Side-chain replacements in an antibody Fv modelled against an anti-sigma factor antagonist

The site on this anti-sigma factor antagonist posed a mixed chemical problem. Charged side chains, nonpolar patches and exposed backbone lay close together across helices, strands and loops, so a binder had to cover hydrophobic surface without leaving nearby polar groups unpaired. All structures and effects reported here were predicted computationally and, although plausible, have not been verified by measurement.

Target sequence: MNMNKNEKFTATTQVENGTCTVYLRGELDLSVAQDFRQVMEPLAVNEKQDLVMNLKDLKYIDSTGIGILLSILKTRHGMAAGFLVTEVPDQIQKLFDMTGIAKFFAAQENTQ

Starting Fv: VH: QVQLQESGPGLVKPSQTLSLTCSFSGFSDDEFEPPVGWIRQPSGKGLEWLAYILSDGKTNYNPSLKSRLTISKDTSKNQVSLKITSVTAADTAVYFCARIDLQYRDYWGQGTLVTVSS VL: DIQMTQSTSSLSASVGDRVTITCRASQRVSLRLAWYQQKPGKAVKLLIYYISRLASGVPSRFSGSGSGTDYTLTISSLQQEDFATYFCQQKSARQRTFGQGTKLEIK

Predicted starting complex, target first:
């Protein structure tokens, strides 16, 4: 279930303890969107696993990429299935804050 | 603000069908329909989930009670209903409805007491 | 189905105490473990979701931890308003199961 590993963008999956974690790396934009949707479609509808999107190594995301994440969120919410976005880099978190979508992802944590 | 209100009969005789309605409002999210579920709590006991209904109409029931439960929704009225057939004294409880949040957080109603007694 | 067990049904403590409430799952739980607070005559209140994340408006004296089958809720310095019943809940594989609850009482 993995995207190309050496390209502009990769999505690598790991399933452990009923959780499917997808590690995003590189630049998620229109040029990779179709491939990313195809990889994510079966994961998004899998109600037997929680789904975690790890953004630690994501360097860039545009409105197309954000749209795909929101579509996954909508699918998971409609199924009452777990979906979490984690390890959001500061520059991408700033974009989520500016566009008003941060509230849909658990990127803000109660610290201390 | 999101609000959930349970309504029910208060008192039901054994062997009858218990009908409950959850009315909800105040959504600020981009969702078309919220998932809604039912939980009950017998007096002095723990919480027991019963059923939930998803935005696409799919249902999930607690397997131990499935044969007696029916959950349904009326999207035009923002209502979700639960029916429990063939009730006994063991079905006496406070019944809560809850809206499942976008992530993992549920919003609960205040609960309605249903007593099963002759 | 995953069963959630809170082996302690009642716990006595004093204001200022550090309190730990435990919850054990019959098998490994995914990330969707929550803790709820219930006071008589009040709505059930979410405290912790996703094992360790505080819900909005919950005081920082509350914390959650655990993995696999063993989970804890900790109150670092108990306040008068914290005397209540606490439930753990898991939400995996479209199942929602609660622990039996632990009642926290004034010593």
């Amino acid at each position: 279930m993995n995207m190309n590993k050496n390209e502009k963008f990769t999505a690598t999956t790991q399933v452990e303890n009923g959780t499917c974690t997808v590690y995003l790396r590189g630049e998620l934009d229109l040029s990779v969107a179709q491939d990313f949707r195809q990889v994510m479609e079966p994961l998004a509808v899998n109600e037997k696993q929680d789904l975690v999107m790890n953004l630690k190594d994501l360097k860039y995301i545009d409105s197309t990429g954000i749209g795909i994440l929101l579509s996954i969120l909508k699918t998971r919410h409609g199924m009452a299935a777990g979906f979490l976005v984690t390890e959001v880099p500061d520059q991408i978190q700033k974009l989520f804050d500016m566009t008003g979508i941060a509230k849909f992802f658990a990127a803000q944590e109660n610290t201390q | 603000q999101v609000q959930l209100q349970e309504s029910g009969p208060g008192l039901v005789k054994p062997s009858q069908t218990l009908s409950l309605t959850c009315s909800f409002s105040g959504f600020s999210d981009d969702e078309f329909e919220p998932p809604v579920g039912w939980i009950r709590q017998p007096s002095g006991k723990g919480l027991e989930w019963l059923a939930y209904i998803l935005s696409d109409g799919k249902t999930n029931y607690n397997p131990s009670l499935k044969s007696r439960l029916t959950i349904s929704k009326d999207t035009s009225k923002n209502q979700v209903s639960l029916k429990i057939t063939s009730v006994t004294a063991a079905d006496t409880a406070v019944y809560f409805c809850a809206r499942i949040d976008l992530q993992y957080r549920d919003y609960w109603g205040q609960g309605t007491l249903v007593t099963v007694s002759s | 189905d995953i069963q959630m067990t809170q082996s302690t049904s009642s716990l006595s403590a004093s204001v200022g105490d550090r309190v730990t409430i435990t919850c054990r799952a019959s098998q490994r739980v995914s990330l969707r473990l929550a803790w709820y607070q219930q006071k008589p005559g009040k709505a059930v209140k979410l405290l912790i979701y996703y094992i360790s994340r505080l819900a909005s408006g919950v005081p920082s004296r509350f914390s959650g931890s655990g993995s696999g089958t063993d989970y804890t809720l900790t109150i670092s310095s108990l306040q008068q308003e914290d005397f209540a019943t606490y439930f753990c809940q898991q939400k995996s594989a479209r199942q929602r199961t609660f622990g039996q609850g632990t009642k926290l009482e004034i010593k």

Binder residues are marked VH or VL, and numbering runs sequentially along each chain. Each variant was made from the current lead, initially the starting Fv, and compared with it.

Modeling suggested that, upon the replacement VH Asp56Ser, the binder retained its affinity for the target. Neither side chain made steady contact from this CDR-H2 position, so the charge appeared dispensable. Elsewhere, VH Gln103 gained a hydrogen bond to the backbone of target Phe83 and VL Arg53 met target Leu84, without evident benefit. The replacement was not kept.

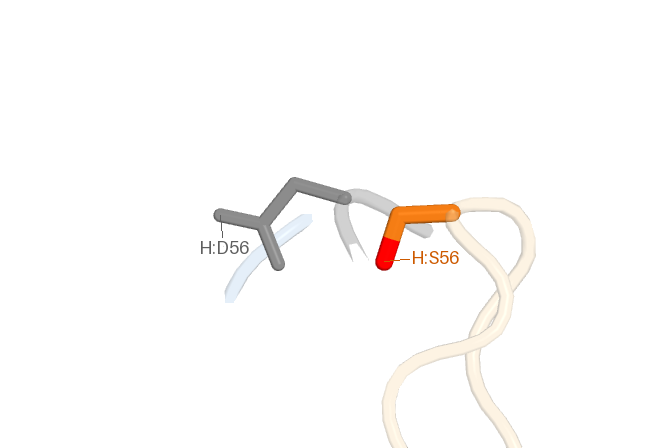
VH Asp56Ser is shown with the old side chain gray and the new one orange; target residues, blue in close-ups, are too distant to appear here. Here and below, any dashes link polar atoms that lie close in one sampled model; the text counts only contacts that most of the models share.

VL Ser30His together with VL Tyr50Met was expected to weaken binding. In the current lead, the serine hydrogen-bonded to target Asp50 and the tyrosine rested against target Leu84. The variant could not be placed reliably on the target and was discarded. Loss of either the small hydroxyl partner or the aromatic ring may have been responsible.

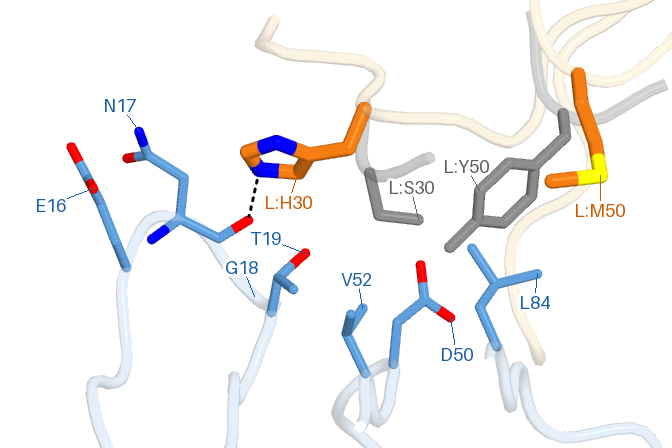
VL Ser30His and VL Tyr50Met are shown near target Asn17, Thr19, Asp50 and Leu84.

After VH Pro35Ala and VH Tyr104Ile, predicted affinity was reduced. The proline had contacted target His77, while the tyrosine had covered target Gly82 and Phe83 and hydrogen-bonded to the latter's backbone. No dependable complex emerged to distinguish lost rigidity from lost aromatic contact, and the pair was dropped.

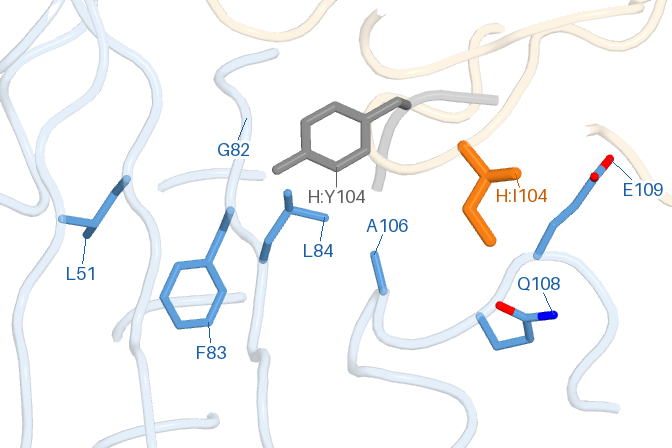
VH Tyr104Ile is shown near target Gly82, Phe83 and Leu84.

With the current lead as reference, VH Ser55Tyr was predicted to bind worse. The serine had formed a backbone-to-backbone hydrogen bond with target Gly78. Tyrosine could in principle make the same bond, but so close an approach may leave little room for a ring. The variant's binding geometry remained uncertain, and serine was retained.

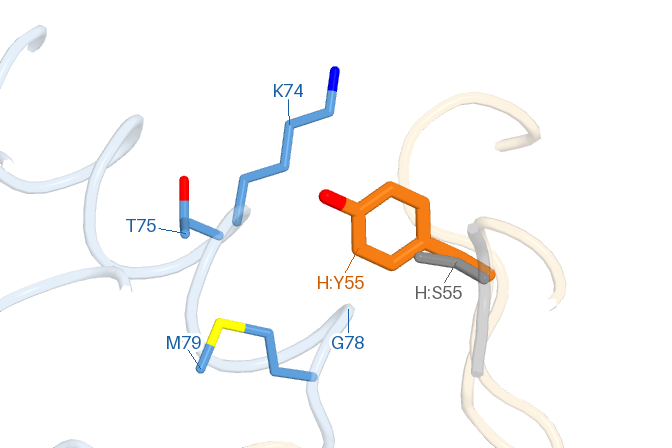
VH Ser55Tyr is laid onto the earlier design's pose, beside target Lys74, Thr75, Gly78 and Met79.

Relative to the current lead, VL Leu54Val with VL Ala93Val gave an equivalent binder in the prediction. VL position 54 lost its packing against target Asn110, whereas VL position 93 went from grazing target Glu47 to lying against it. VL Arg53 also reached target Leu84. These changes may have cancelled out or may each have mattered little, and neither replacement was carried forward.

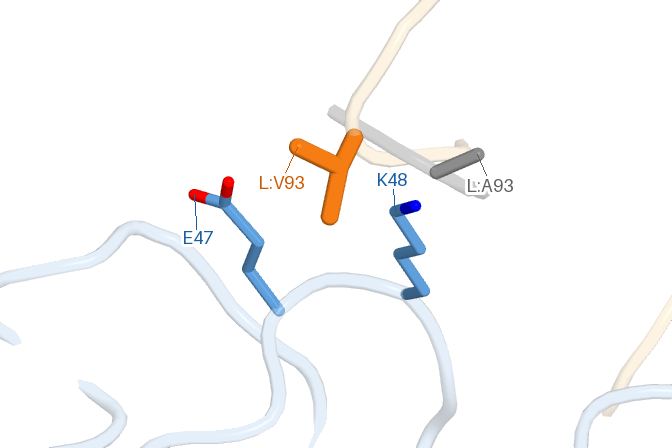
VL Ala93Val is shown with target Glu47 and Lys48.

Modeling indicated that, with VH Ser55Tyr and VL Arg53Asn, the binder lost affinity. The serine had bonded to target Gly78, and the arginine had formed a salt bridge with target Glu109 that a neutral amide cannot reproduce. The variant lacked a well-defined bound structure and was set aside. Because VH Ser55Tyr had been unfavorable alone, the effect of the asparagine could not be judged.

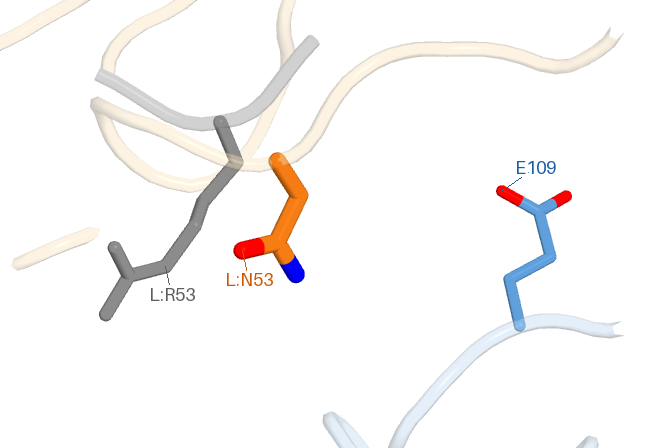
VL Arg53Asn is shown with target Glu109.

The combination of VL Arg53Lys and VL Arg96Met was expected to weaken binding. Lysine preserved the positive charge that had paired with target Glu109, though with shorter reach. The methionine side chain could not replace the hydrogen bond from VL Arg96 to the backbone of target Ala80. That loss was a plausible cause, but no trustworthy placement was available to support it, and both arginines stayed.

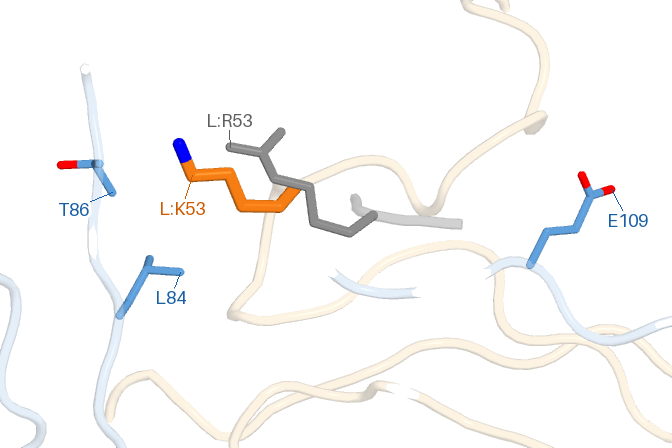
VL Arg53Lys is shown with target Leu84, Thr86 and Glu109.

Following VH Leu54Tyr and VL Tyr50Ile, computed affinity fell. The leucine had sat against target Met79 and Ala80, and the tyrosine against target Leu84. Exchanging aliphatic and aromatic shapes may have spoiled the fit at either patch, although the new contacts could not be established. The current lead was unchanged.

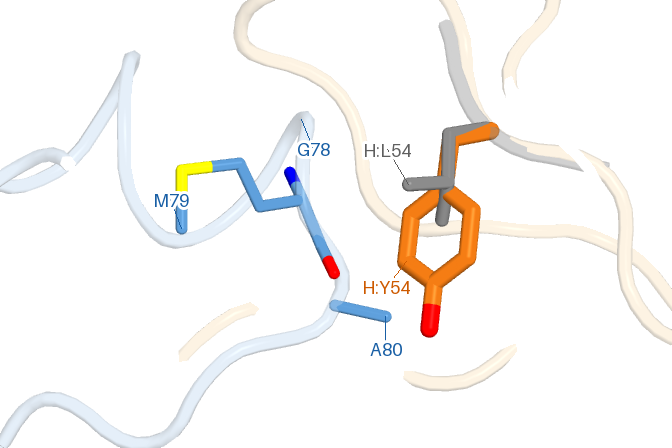
VH Leu54Tyr is laid onto the earlier design's pose, beside target Gly78, Met79 and Ala80.

Set against the current lead, the variant carrying VH Phe32Asp and VL Arg96Ile was predicted to be worse. The phenylalanine had leaned on target Lys74, and the arginine had bonded to the backbone of target Ala80. Aspartate might have paired with the lysine, but no convincing complex was obtained and the variant was rejected. Both variants lacking VL Arg96 had thus fared worse, though each included another replacement.

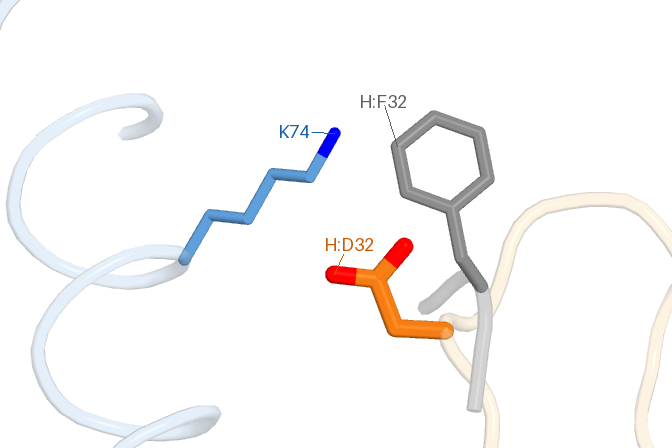
VH Phe32Asp is laid onto the earlier design's pose, beside target Lys74.

Relative to the current lead, VL Arg53Tyr made the Fv a better predicted binder. The arginine had packed and formed a salt bridge with target Glu109 alone. Tyrosine gave up the charge pair but lay against target Leu84, Ala107, Gln108 and Glu109. A broad ring spanning the strand and the C-terminal loop was apparently worth more than the salt bridge. This variant became the current lead.

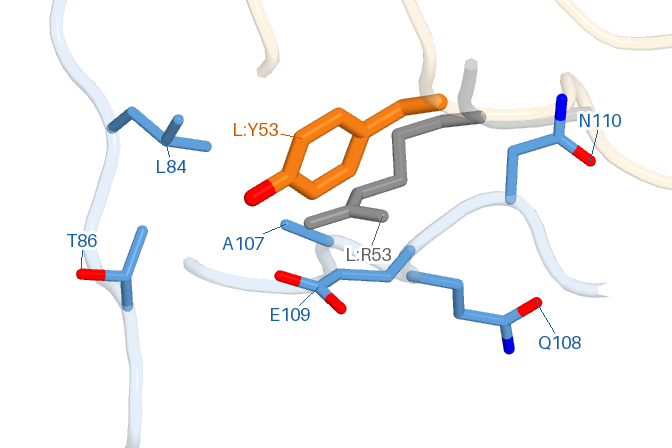
VL Arg53Tyr is shown with target Leu84, Ala107, Gln108 and Glu109.

Modeling suggested that, upon VL Leu54His, the binder lost much of its affinity. The leucine had packed against target Asn110, and the histidine variant had no reliable bound arrangement. Valine had been tolerated here in an earlier background and alongside another replacement, so the polar ring may have been more harmful than the loss of packing itself. Leucine was kept.

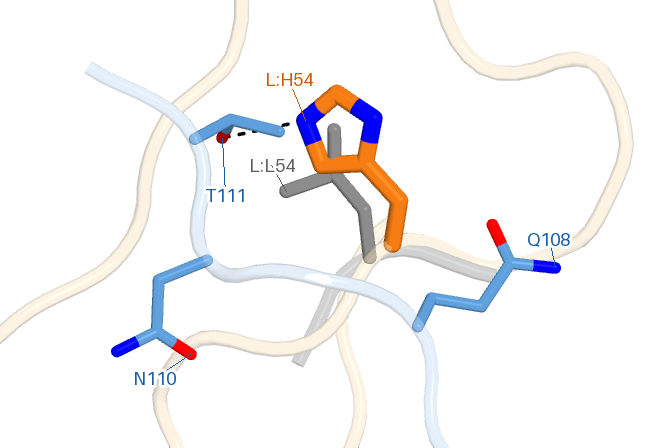
VL Leu54His is shown with target Gln108, Asn110 and Thr111.

VL Leu31Ile together with VL Tyr49Ile was expected to improve binding greatly. The leucine had contacted target Thr19 and Asp50, with a hydrogen bond from its backbone to the aspartate. VL Ile31 instead packed against target Asp50 and Leu84. The framework tyrosine had only brushed target Ala106 and Ala107, and VL Ile49 made no steady contact. Better coverage of target Leu84, removal of a bulky ring near the C-terminal loop, or both could have contributed. The pair was carried forward in the current lead.

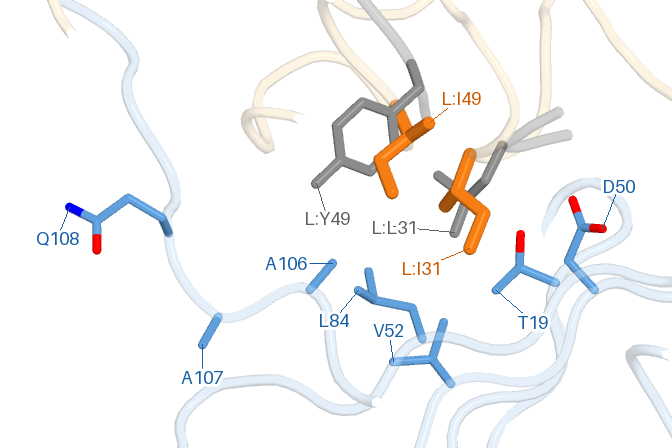
VL Leu31Ile and VL Tyr49Ile are shown with target Thr19, Asp50, Leu84, Ala106 and Ala107.

After VH Asp101Thr, predicted affinity was unchanged. Both side chains only skimmed target His77. Contacts appeared from VH Leu54 to target Ala80, from VH Leu102 to target Leu73, and from VH Tyr104 to the backbone of target Phe104. They brought no clear advantage, and the replacement was not adopted.

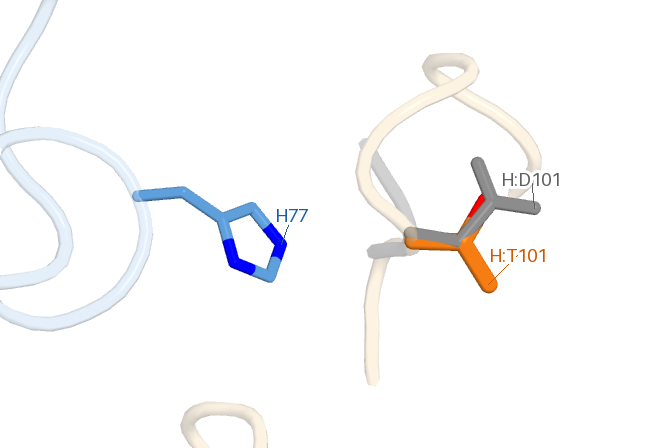
VH Asp101Thr is shown with target His77.

With the current lead as reference, VH Pro34Leu was computed to be equivalent. Proline and leucine both rested on target His77, suggesting that either nonpolar side chain could serve. VH Leu54 again picked up target Ala80, and the current lead stood.

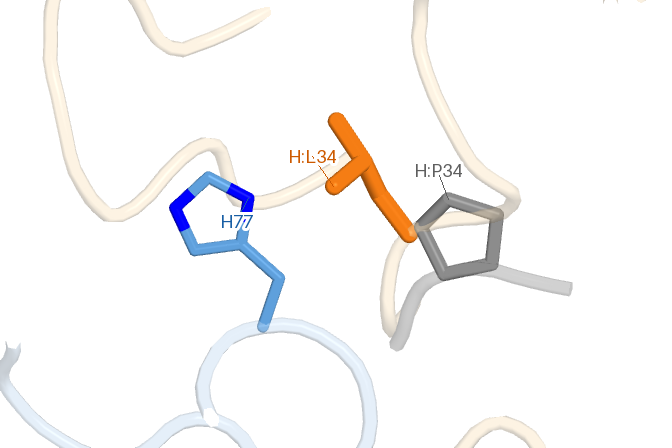
VH Pro34Leu is shown with target His77.

Relative to the current lead, VH Asp101Asn yielded a binder of about the same predicted strength. Contact with target His77 stayed marginal, and the replacement was not kept. Together with the threonine result, this suggested that the position did not need a negative charge.

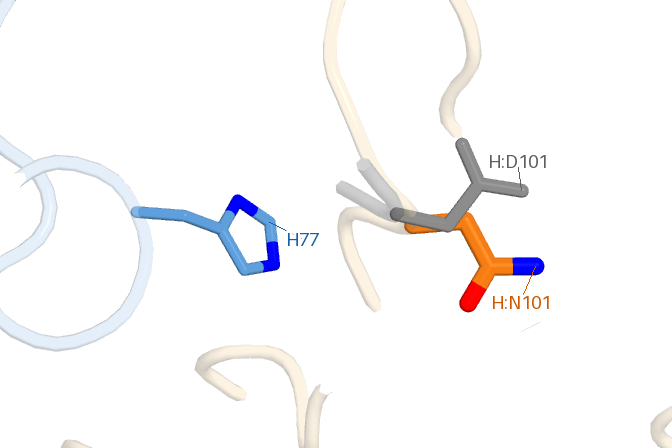
VH Asp101Asn is shown with target His77.

Modeling indicated that, upon VL Tyr53Asn, the binder lost affinity. In the current lead, the tyrosine covered target Leu84, Ala107 and Glu109 and hydrogen-bonded to target Thr86, whereas asparagine scarcely reached target Leu84. Neighboring VL Ser52 also lost its packing and hydrogen bond with target Glu109 and its backbone bond with target Asn110. A new backbone hydrogen bond from VH Asp101 to target His77 did not compensate. The ring therefore seemed to support adjacent contacts as well as its own, and it was retained.

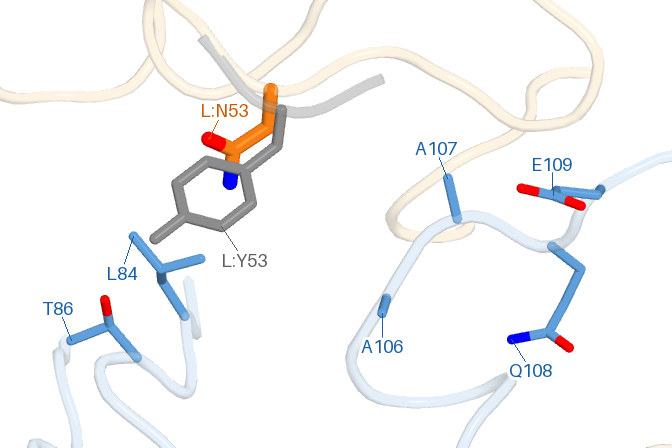
VL Tyr53Asn is shown with target Leu84, Thr86, Ala107 and Glu109.

The best design overall carried VL Leu31Ile, VL Tyr49Ile and VL Arg53Tyr, with VH unchanged. It was predicted to bind far better than the starting Fv, and its interface was modelled with confidence.

Final Fv: VH: QVQLQESGPGLVKPSQTLSLTCSFSGFSDDEFEPPVGWIRQPSGKGLEWLAYILSDGKTNYNPSLKSRLTISKDTSKNQVSLKITSVTAADTAVYFCARIDLQYRDYWGQGTLVTVSS VL: DIQMTQSTSSLSASVGDRVTITCRASQRVSIRLAWYQQKPGKAVKLLIIYISYLASGVPSRFSGSGSGTDYTLTISSLQQEDFATYFCQQKSARQRTFGQGTKLEIK

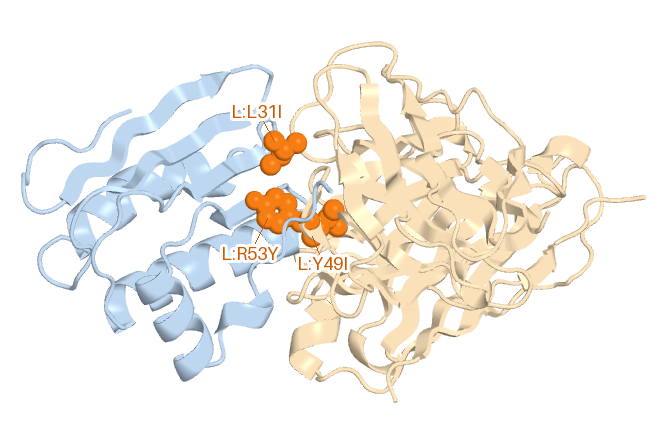
The final complex is shown with the target pale blue, the binder pale orange and the side chains that differ from the start as orange spheres.

The predictions favored a binder that surrounded target Leu84 with nonpolar and aromatic side chains, supplied by VL Ile31, Tyr50 and Tyr53. The evidence was clearest at VL position 53, where tyrosine outperformed both arginine and asparagine; the isoleucines at VL positions 31 and 49 were supported only as a pair. Beside this patch, the target's C-terminal loop was held by backbone hydrogen bonds, from VL Leu54 to target Gln108 and from VL Ser52, Ser60, Phe62 and Gly64 to target Asn110. An aliphatic side chain appeared to suit VL position 54.

The favored design also kept a small hydroxyl group at VL Ser30 and a positive charge at VL Arg32 for target Asp50, and a hydrogen-bond donor at VL Arg96 for the backbone of target Ala80. Nonpolar VH Pro34, Pro35, Leu54 and Leu102 covered the helix end around target His77 and Met79, with the small VH Ser55 beside target Gly78. Most of these preferences rested on modelled contacts or paired replacements. VH positions 34, 56 and 101 tolerated the changes tried without gain. The predictions argued against tyrosine at VH position 55, histidine at VL position 54 and a short amide at VL position 53, and more tentatively against giving up VL Tyr50 or VL Arg96.